Designing a Nanobody Against an Actinomycete Carrier Domain

A methionine projects its flexible, hydrophobic side chain from a helix at the site studied here, with other nonpolar residues and several acidic ones nearby. The target is a carrier domain-containing protein from Actinomycetes, possibly just one domain of it.

Target sequence: MQSETQSMIENVARKNLARVLESDVAPGDLDLDTDLAGDYGLTSLNKVVFLMSACDEAGVSLASFTEPDVAGMTTLREVTEALTRHAGEVA

Starting nanobody: QLQLVESGGGLVQAGGSMRLSCAASGSIIDILMGWHRQAPGKQRELVAAIEGDETKYDDSVKGRFTISRDNTKNTVYLQMNSLKVEDTAVYYCARLAFPSGGLYRYWGQGTQVTVSS

Modelled complex:
């Protein structure tokens, strides 16, 4: 159950990050620990667009994320973990 | 308290053009603003977003739609060219903010855009 939810959330995050980056890299090949801003070039605008679309698809409330949370999530792993954590709040 | 009022929607022939406006009750300087749309039976989807001078578009509208803003009028625009029947939807203006510590999307009431062939 948890691993199915975690896998679903990771896939959602990967797909939405790839879409926002407009990258030729497949979602499955994105590095979980690469710096989103510094290495993937994710701008402030695109980070919020990424988070909006990921939350909408995963059914996670955007209200779960504070301004420090958004600023502090610098890797795909951190975003996936935060989404997974908040996905349980609806249940 | 925060208000977003969309206008400019209506009926238009395929291939035509239309401009939507979104008047905000407060300053939009340094604020992420966007347009979303919702077609019957579909989820609301991002169409375009703007923050400062940076813009982002959904692939389905790139090259046809242009988002812009006038900070002195607290207004965001969506210029829609080469309209297709598939663009038929209710279009919503959105503003993102952290009013109580959490990220929140504020929505307008929406404006209907209907593209006929």
């Amino acid at each position: 159950m948890q691993s199915e939810t975690q896998s679903m959330i990771e896939n959602v995050a990967r797909k939405n990050l790839a879409r926002v980056l407009e990258s030729d890299v497949a979602p499955g090949d994105l590095d979980l620990d690469t710096d989103l801003a510094g290495d993937y070039g994710l701008t402030s605008l695109n980070k919020v667009v990424f988070l909006m679309s990921a939350c909408d698809e995963a059914g996670v409330s955007l209200a779960s994320f504070t301004e420090p949370d958004v600023a502090g999530m610098t890797t795909l792993r951190e975003v996936t973990e935060a989404l997974t954590r908040h996905a349980g709040e609806v249940a | 308290q925060l208000q977003l009022v969309e206008s400019g929607g209506g009926l238009v022939q395929a291939g035509g053009s239309m401009r939507l406006s979104c008047a905000a009750s407060g300053s939009i300087i340094d604020i992420l603003m966007g347009w979303h749309r919702q077609a019957p039976g579909k989820q609301r989807e991002l169409v375009a977003a703007i923050e400062g001078d940076e813009t982002k578009y959904d692939d389905s509208v790139k090259g046809r739609f242009t988002i812009s803003r006038d900070n002195t009028k607290n207004t965001v625009y969506l210029q829609m060219n080469s309209l297709k029947v598939e663009d038929t939807a209710v279009y919503y203006c959105a503003r993102l903010a952290f009013p109580s510590g959490g990220l929140y999307r504020y929505w307008g009431q929406g404006t209907q855009v209907t593209v006929s062939s």

All structures and outcomes here are computed predictions, untested by experiment. Numbering runs sequentially along each chain, not by an antibody scheme. Each trial alters the working design, the best binder so far, and residues belong to the binder unless marked as the target's.

1. Problem: In CDR3, Gly101 grazes target Phe65, Thr66 and Glu67, while Gly102 grazes target Ala63, Phe65 and Thr66. What does Gly101Ala/Gly102Tyr do? Solution: Predicted binding is weaker, so both glycines stay. Neither new residue makes a lasting contact, and Arg105 stops packing against target Met52. The added bulk may shift the loop.

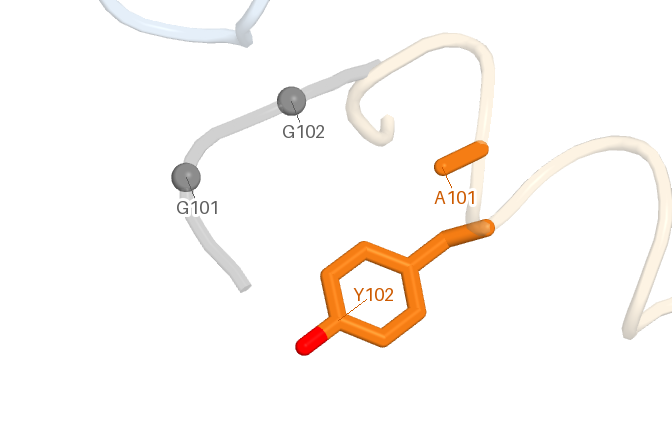
Gly101Ala/Gly102Tyr, with the old binder laid onto the new pose, shows old side chains in gray and new in orange; target residues, blue elsewhere, are too distant to draw. Throughout, dashed lines are the polar contacts of just the one model drawn; only those that persist from model to model count as bonds in the text.

2. Problem: Beside the lightly touching Gly102, Leu103 rests on target Leu62 and forms backbone hydrogen bonds with target Ala63 and Phe65. How does Gly102Lys/Leu103Lys fare? Solution: The pair is predicted to diminish binding greatly and is dropped. No reliable bound arrangement emerges, perhaps because a charged side chain suits the leucine's nonpolar surroundings poorly.

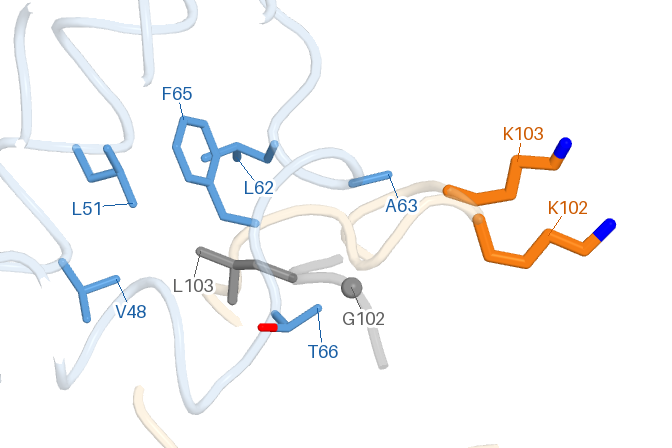
Gly102Lys/Leu103Lys is laid onto the earlier pose, near target Leu62, Ala63 and Phe65.

3. Problem: Ile50 in CDR2 has no stable target contact, whereas Phe98 in CDR3 lies against target Thr66, Glu67 and Val70. What follows from Ile50Trp/Phe98Lys? Solution: Predicted binding is far weaker, and the starting design stands. The binder cannot be placed with confidence. Lost aromatic packing could be responsible, as could crowding by the tryptophan.

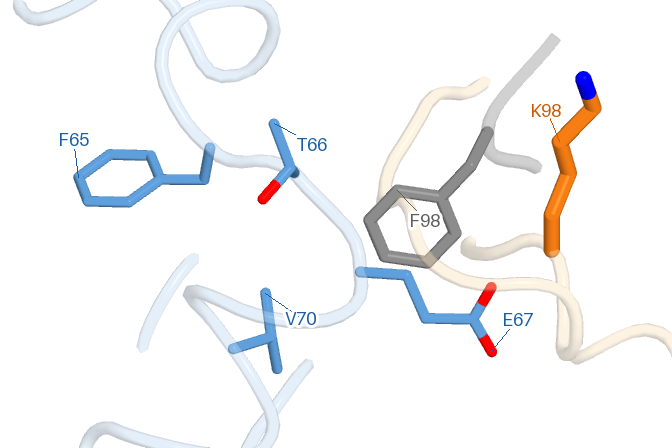
Phe98Lys is laid onto the earlier pose, beside target Thr66, Glu67 and Val70.

4. Problem: In CDR2, Glu51 touches target Leu45. Lys56 meets target Val20 and Val49, hydrogen bonds to that Val20's backbone and forms a salt bridge with target Glu22. What does Glu51Leu/Lys56Tyr do? Solution: It is predicted to boost binding and becomes the working design. Leu51 contacts target Ser44 and Leu45, and Tyr56 covers target Leu45 and Val49. Burying this hydrophobic patch probably outweighs the lost polar bonds, although the two contributions are not separated.

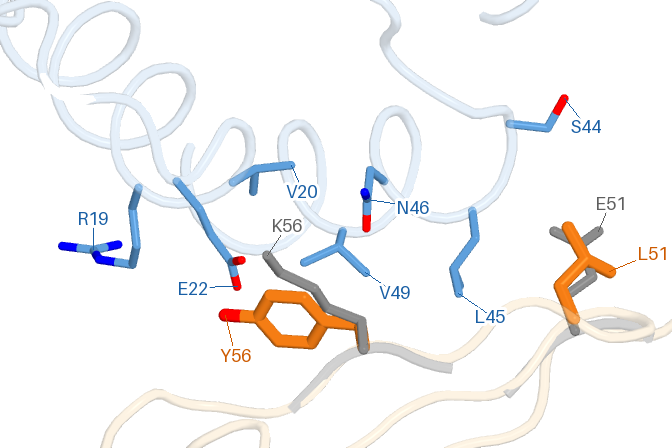
Glu51Leu/Lys56Tyr appears with target Val20, Glu22, Ser44, Leu45 and Val49.

5. Problem: Tyr56 now lies on target Leu45 and Val49, and Phe98 on target Thr66, Glu67 and Val70. What comes of Tyr56Met/Phe98Lys? Solution: The pair is predicted to be highly deleterious and is discarded. No dependable complex is modelled. Removing an aromatic ring from each of two loops may loosen both patches at once.

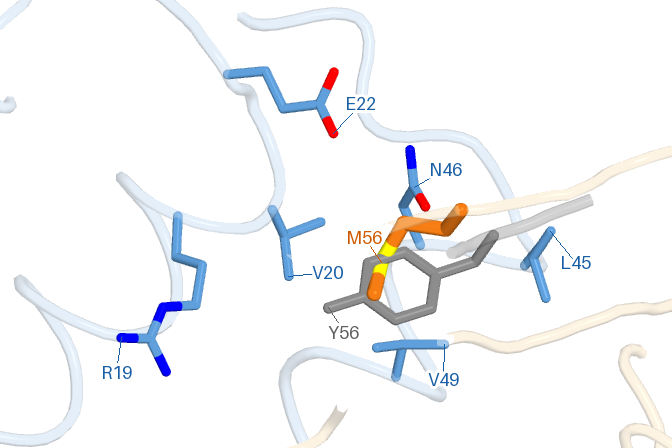
Tyr56Met is shown with target Val20, Leu45 and Val49.

6. Problem: Leu51 touches target Ser44 and Leu45, and Tyr56 target Leu45 and Val49. How does Leu51Val/Tyr56Lys compare? Solution: Predicted binding is much weaker, so neither substitution is kept. Val51 reaches only target Leu45. Lys56 regains its bonds to target Val20 and Glu22 and touches target Leu45 and Asn46, but these apparently cannot replace the larger nonpolar surfaces.

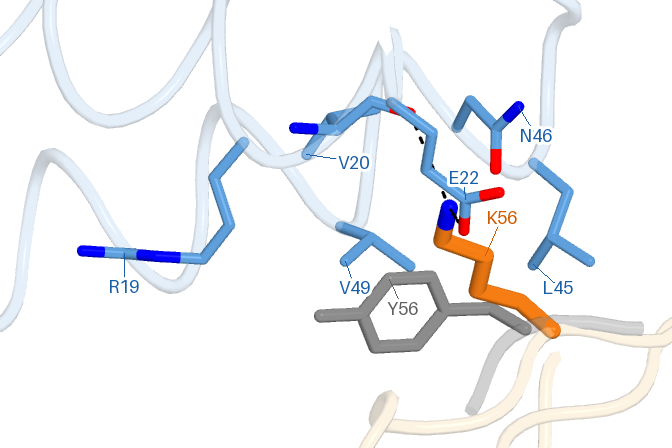
Tyr56Lys is shown with target Val20, Glu22, Leu45 and Asn46.

7. Problem: Leu32 in CDR1 sits against target Leu45 and Val48, and Gly101 skims target Phe65, Thr66 and Glu67. What is the effect of Leu32Glu/Gly101Glu? Solution: It is predicted to diminish binding and is set aside. Glu32 only brushes the leucine's partners, and Glu101 holds no contact. Glu54 gains a hydrogen bond to the target's Leu45 backbone, but Phe98 leaves target Thr66 and Arg105 leaves target Leu62. Carboxylates probably fit poorly beside a hydrophobic patch or near target Glu67.

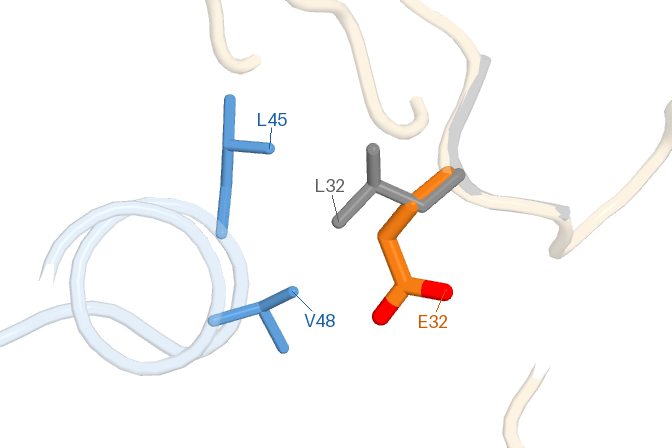
Leu32Glu appears beside target Leu45 and Val48.

8. Problem: Glu54 in CDR2 hydrogen bonds to target Thr43 and touches both it and target Leu45. Arg105 in CDR3 lies along target Met52 and Leu62 and forms a salt bridge with target Asp56. What does Glu54Arg/Arg105Ser do? Solution: Predicted binding is far weaker, and the working design is unchanged. The variant has no trustworthy placement, plausibly because serine supplies neither arginine's reach nor its charge, though Arg54 may contribute.

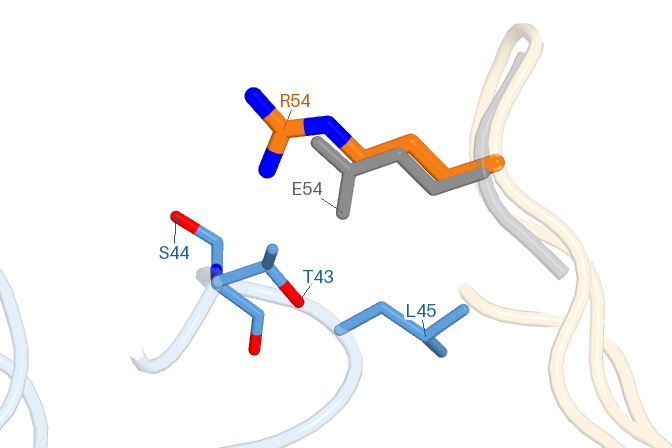
Glu54Arg is laid onto the earlier pose, near target Thr43, Ser44 and Leu45.

9. Problem: Glu54 contacts target Thr43 and Leu45, with a hydrogen bond to the threonine. What happens with Glu54Asp alone? Solution: The substitution is predicted to be roughly neutral, and Glu54 stays. The shorter Asp54 keeps only the contact with target Leu45, suggesting that the hydrogen bond adds little.

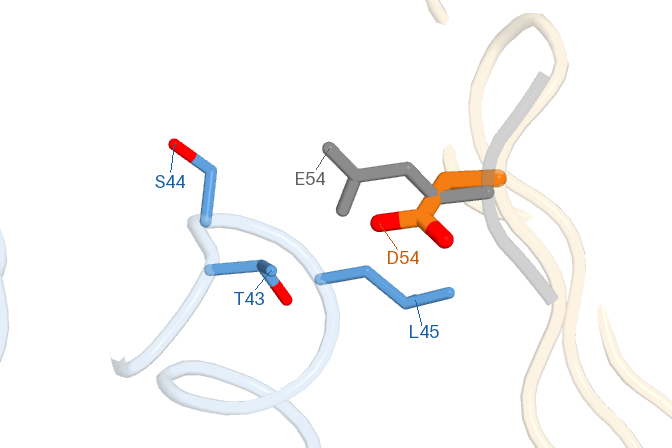
Glu54Asp is shown with target Thr43, Ser44 and Leu45.

10. Problem: Tyr56 covers target Leu45 and Val49, while Gly102 grazes target Ala63, Phe65 and Thr66. How does Tyr56Arg/Gly102Pro fare? Solution: It is predicted to be deleterious and is not adopted. On the target, Arg56 hydrogen bonds to Asn46 and the Arg19 and Val20 backbones, pairs with Glu22, and touches Val20 and Val49. Pro102 meets target Ala63. Leu103 gains packing against target Phe65 but loses its backbone bond to target Ala63, and Phe98 leaves target Thr66. The added polar bonds may not repay a missing ring and a disturbed loop.

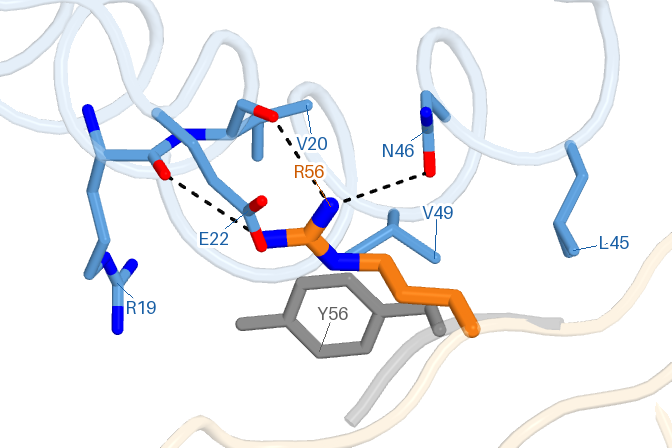
Tyr56Arg appears with target Arg19, Val20, Glu22, Asn46 and Val49.

11. Problem: The ring of Tyr56 rests on target Leu45 and Val49. What does Tyr56Ile do by itself? Solution: Predicted binding is much weaker, so tyrosine remains. Ile56 touches the same two residues, so the contacts alone do not explain the drop. The ring's shape or reach may matter beyond simple hydrophobicity.

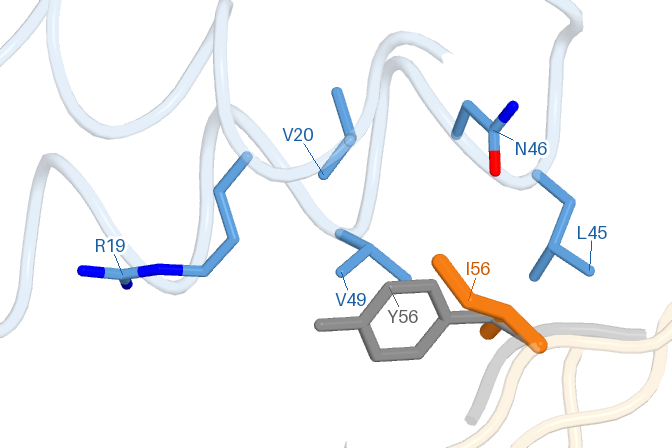
Tyr56Ile is shown with target Val20, Leu45 and Val49.

12. Problem: Phe98 contacts target Thr66, Glu67 and Val70. Leu103 touches target Leu62 and bonds to the backbone of target Ala63 and Phe65. What follows from Phe98His/Leu103Val? Solution: The pair is predicted to diminish binding sharply and is rejected. His98 merely brushes target Glu67. Val103 keeps the leucine's contacts except the bond to target Ala63, and Arg105 loses target Leu62. The smaller side chains probably seat CDR3 less snugly.

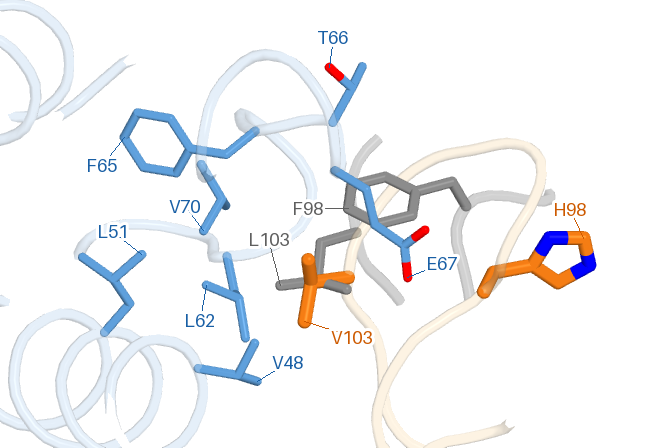
Phe98His/Leu103Val appears with target Leu62, Phe65, Thr66, Glu67 and Val70.

13. Problem: Gly102 makes only glancing contact with target Ala63, Phe65 and Thr66. What is the effect of Gly102His? Solution: Predicted binding is stronger, and His102 joins the working design. It packs against target Ala63 and Thr66 and hydrogen bonds to that alanine's backbone. Gly101 gains a backbone bond with target Glu67, and framework His36 reaches target Met52. A ring that both packs and hydrogen bonds likely steadies CDR3 against this target loop.

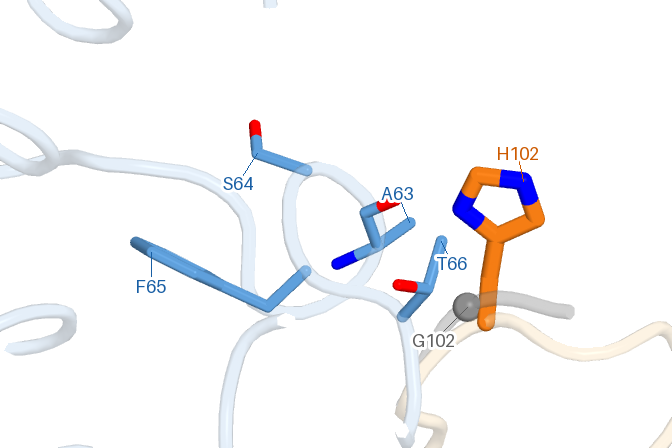
Gly102His is shown with target Ala63, Ser64, Phe65 and Thr66.

14. Problem: Tyr56 now touches target Val20 and Val49, while Leu103 still engages target Leu62, Ala63 and Phe65. What comes of Tyr56Thr/Leu103Lys? Solution: It is predicted to be severely deleterious and is dropped. No convincing bound structure results, possibly because two hydrophobic contacts are compromised together.

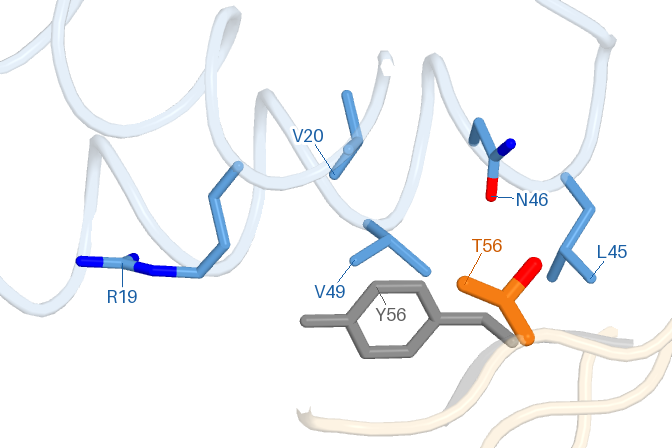
Tyr56Thr is laid onto the earlier pose, near target Val20, Leu45 and Val49.

15. Problem: Arg105 lies against target Met52 and Leu62 and pairs with target Asp56. What does Arg105Asp do? Solution: Predicted binding is far weaker, so arginine stays. Asp105 scarcely reaches target Leu62, and His36 loses target Met52. The likely cost is lost packing, together with a salt bridge exchanged for repulsion between acids.

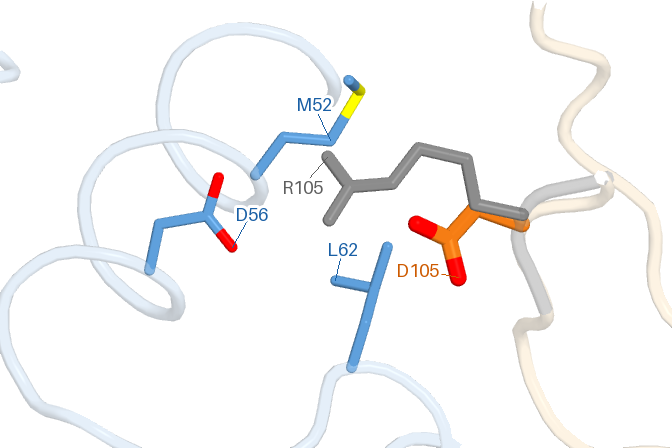
Arg105Asp appears with target Met52, Asp56 and Leu62.

16. Problem: His102 touches target Ala63 and Thr66 and bonds to the former's backbone, while Arg105 engages target Met52, Asp56 and Leu62. How does His102Leu/Arg105Trp compare? Solution: It is predicted to diminish binding greatly and is not kept. Leu102 retains only packing against target Ala63, and Trp105 only against target Met52. Leu96 shifts from target Met52 to target Val48, His36 also leaves the methionine, and Leu103 replaces Phe98 at target Val70. Nonpolar bulk seems a poor substitute for the lost hydrogen bond and salt bridge.

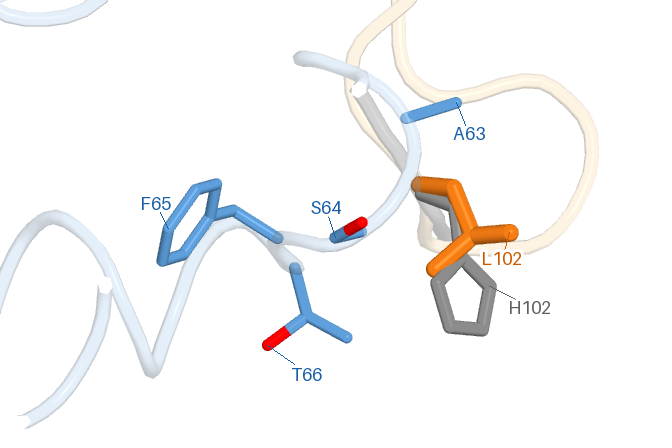
His102Leu is shown with target Ala63, Ser64, Phe65 and Thr66.

17. Problem: Ile31 in CDR1 has no lasting target contact, and Ala49 in CDR2 just brushes target Leu45 and Val49. What does Ile31Asp/Ala49Phe do? Solution: The pair is predicted to be beneficial and is carried forward. Phe49 packs against target Met52, while Asp31 makes no steady contact. Tyr56 regains target Leu45, and framework Leu46 leaves target Val49. Better burial of the methionine is the likely reason, although neither substitution is tested alone.

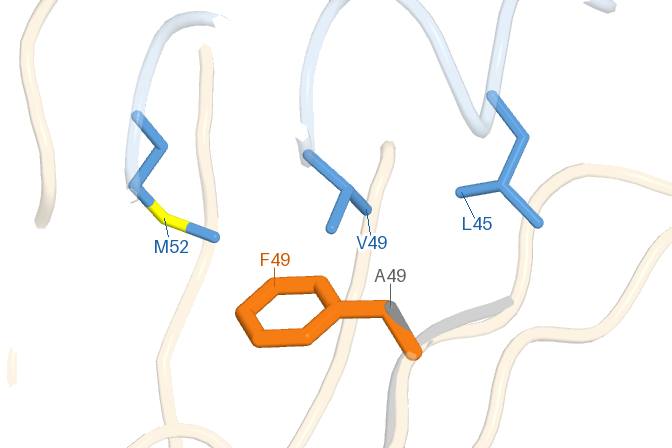
Ala49Phe appears with target Leu45, Val49 and Met52.

The best design overall is Ile31Asp/Ala49Phe/Glu51Leu/Lys56Tyr/Gly102His. Its predicted binding is far stronger than the starting nanobody's, and its interface is modelled with confidence.

Final sequence: QLQLVESGGGLVQAGGSMRLSCAASGSIIDDLMGWHRQAPGKQRELVAFILGDETYYDDSVKGRFTISRDNTKNTVYLQMNSLKVEDTAVYYCARLAFPSGHLYRYWGQGTQVTVSS

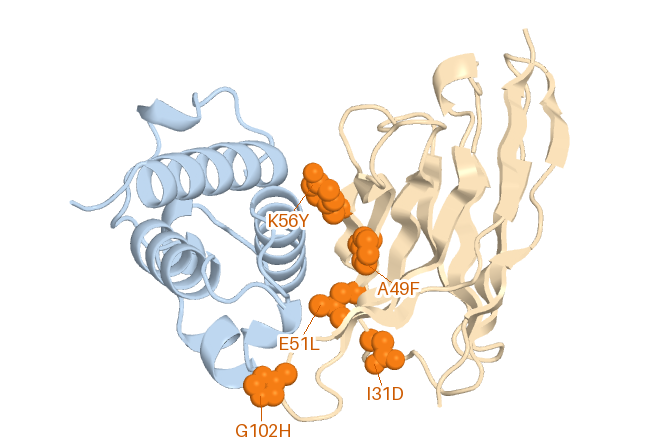
The final complex shows the target in pale blue and the binder in pale orange, with side chains that differ from the start as orange spheres.

The predictions favor a binder that covers the target's hydrophobic helix face. Leu32, Leu51 and Tyr56 gather around target Leu45, while His36, Leu46, Phe49, Leu96 and Arg105 surround target Met52. Position 56 appears to want an aromatic ring, since isoleucine falls far short of tyrosine, whereas position 54 accepts either acidic residue.

In CDR3, the predictions favor histidine at 102 to bond with the target's backbone, and arginine at 105 to combine packing with a salt bridge to target Asp56. They also support keeping aromatic Phe98, small Gly101 and nonpolar Leu103, though that evidence comes only from paired substitutions. They argue against charges at 32, 56, 98 and 103, an acid at 105, and changes that break the backbone pairing between Leu103 and the target.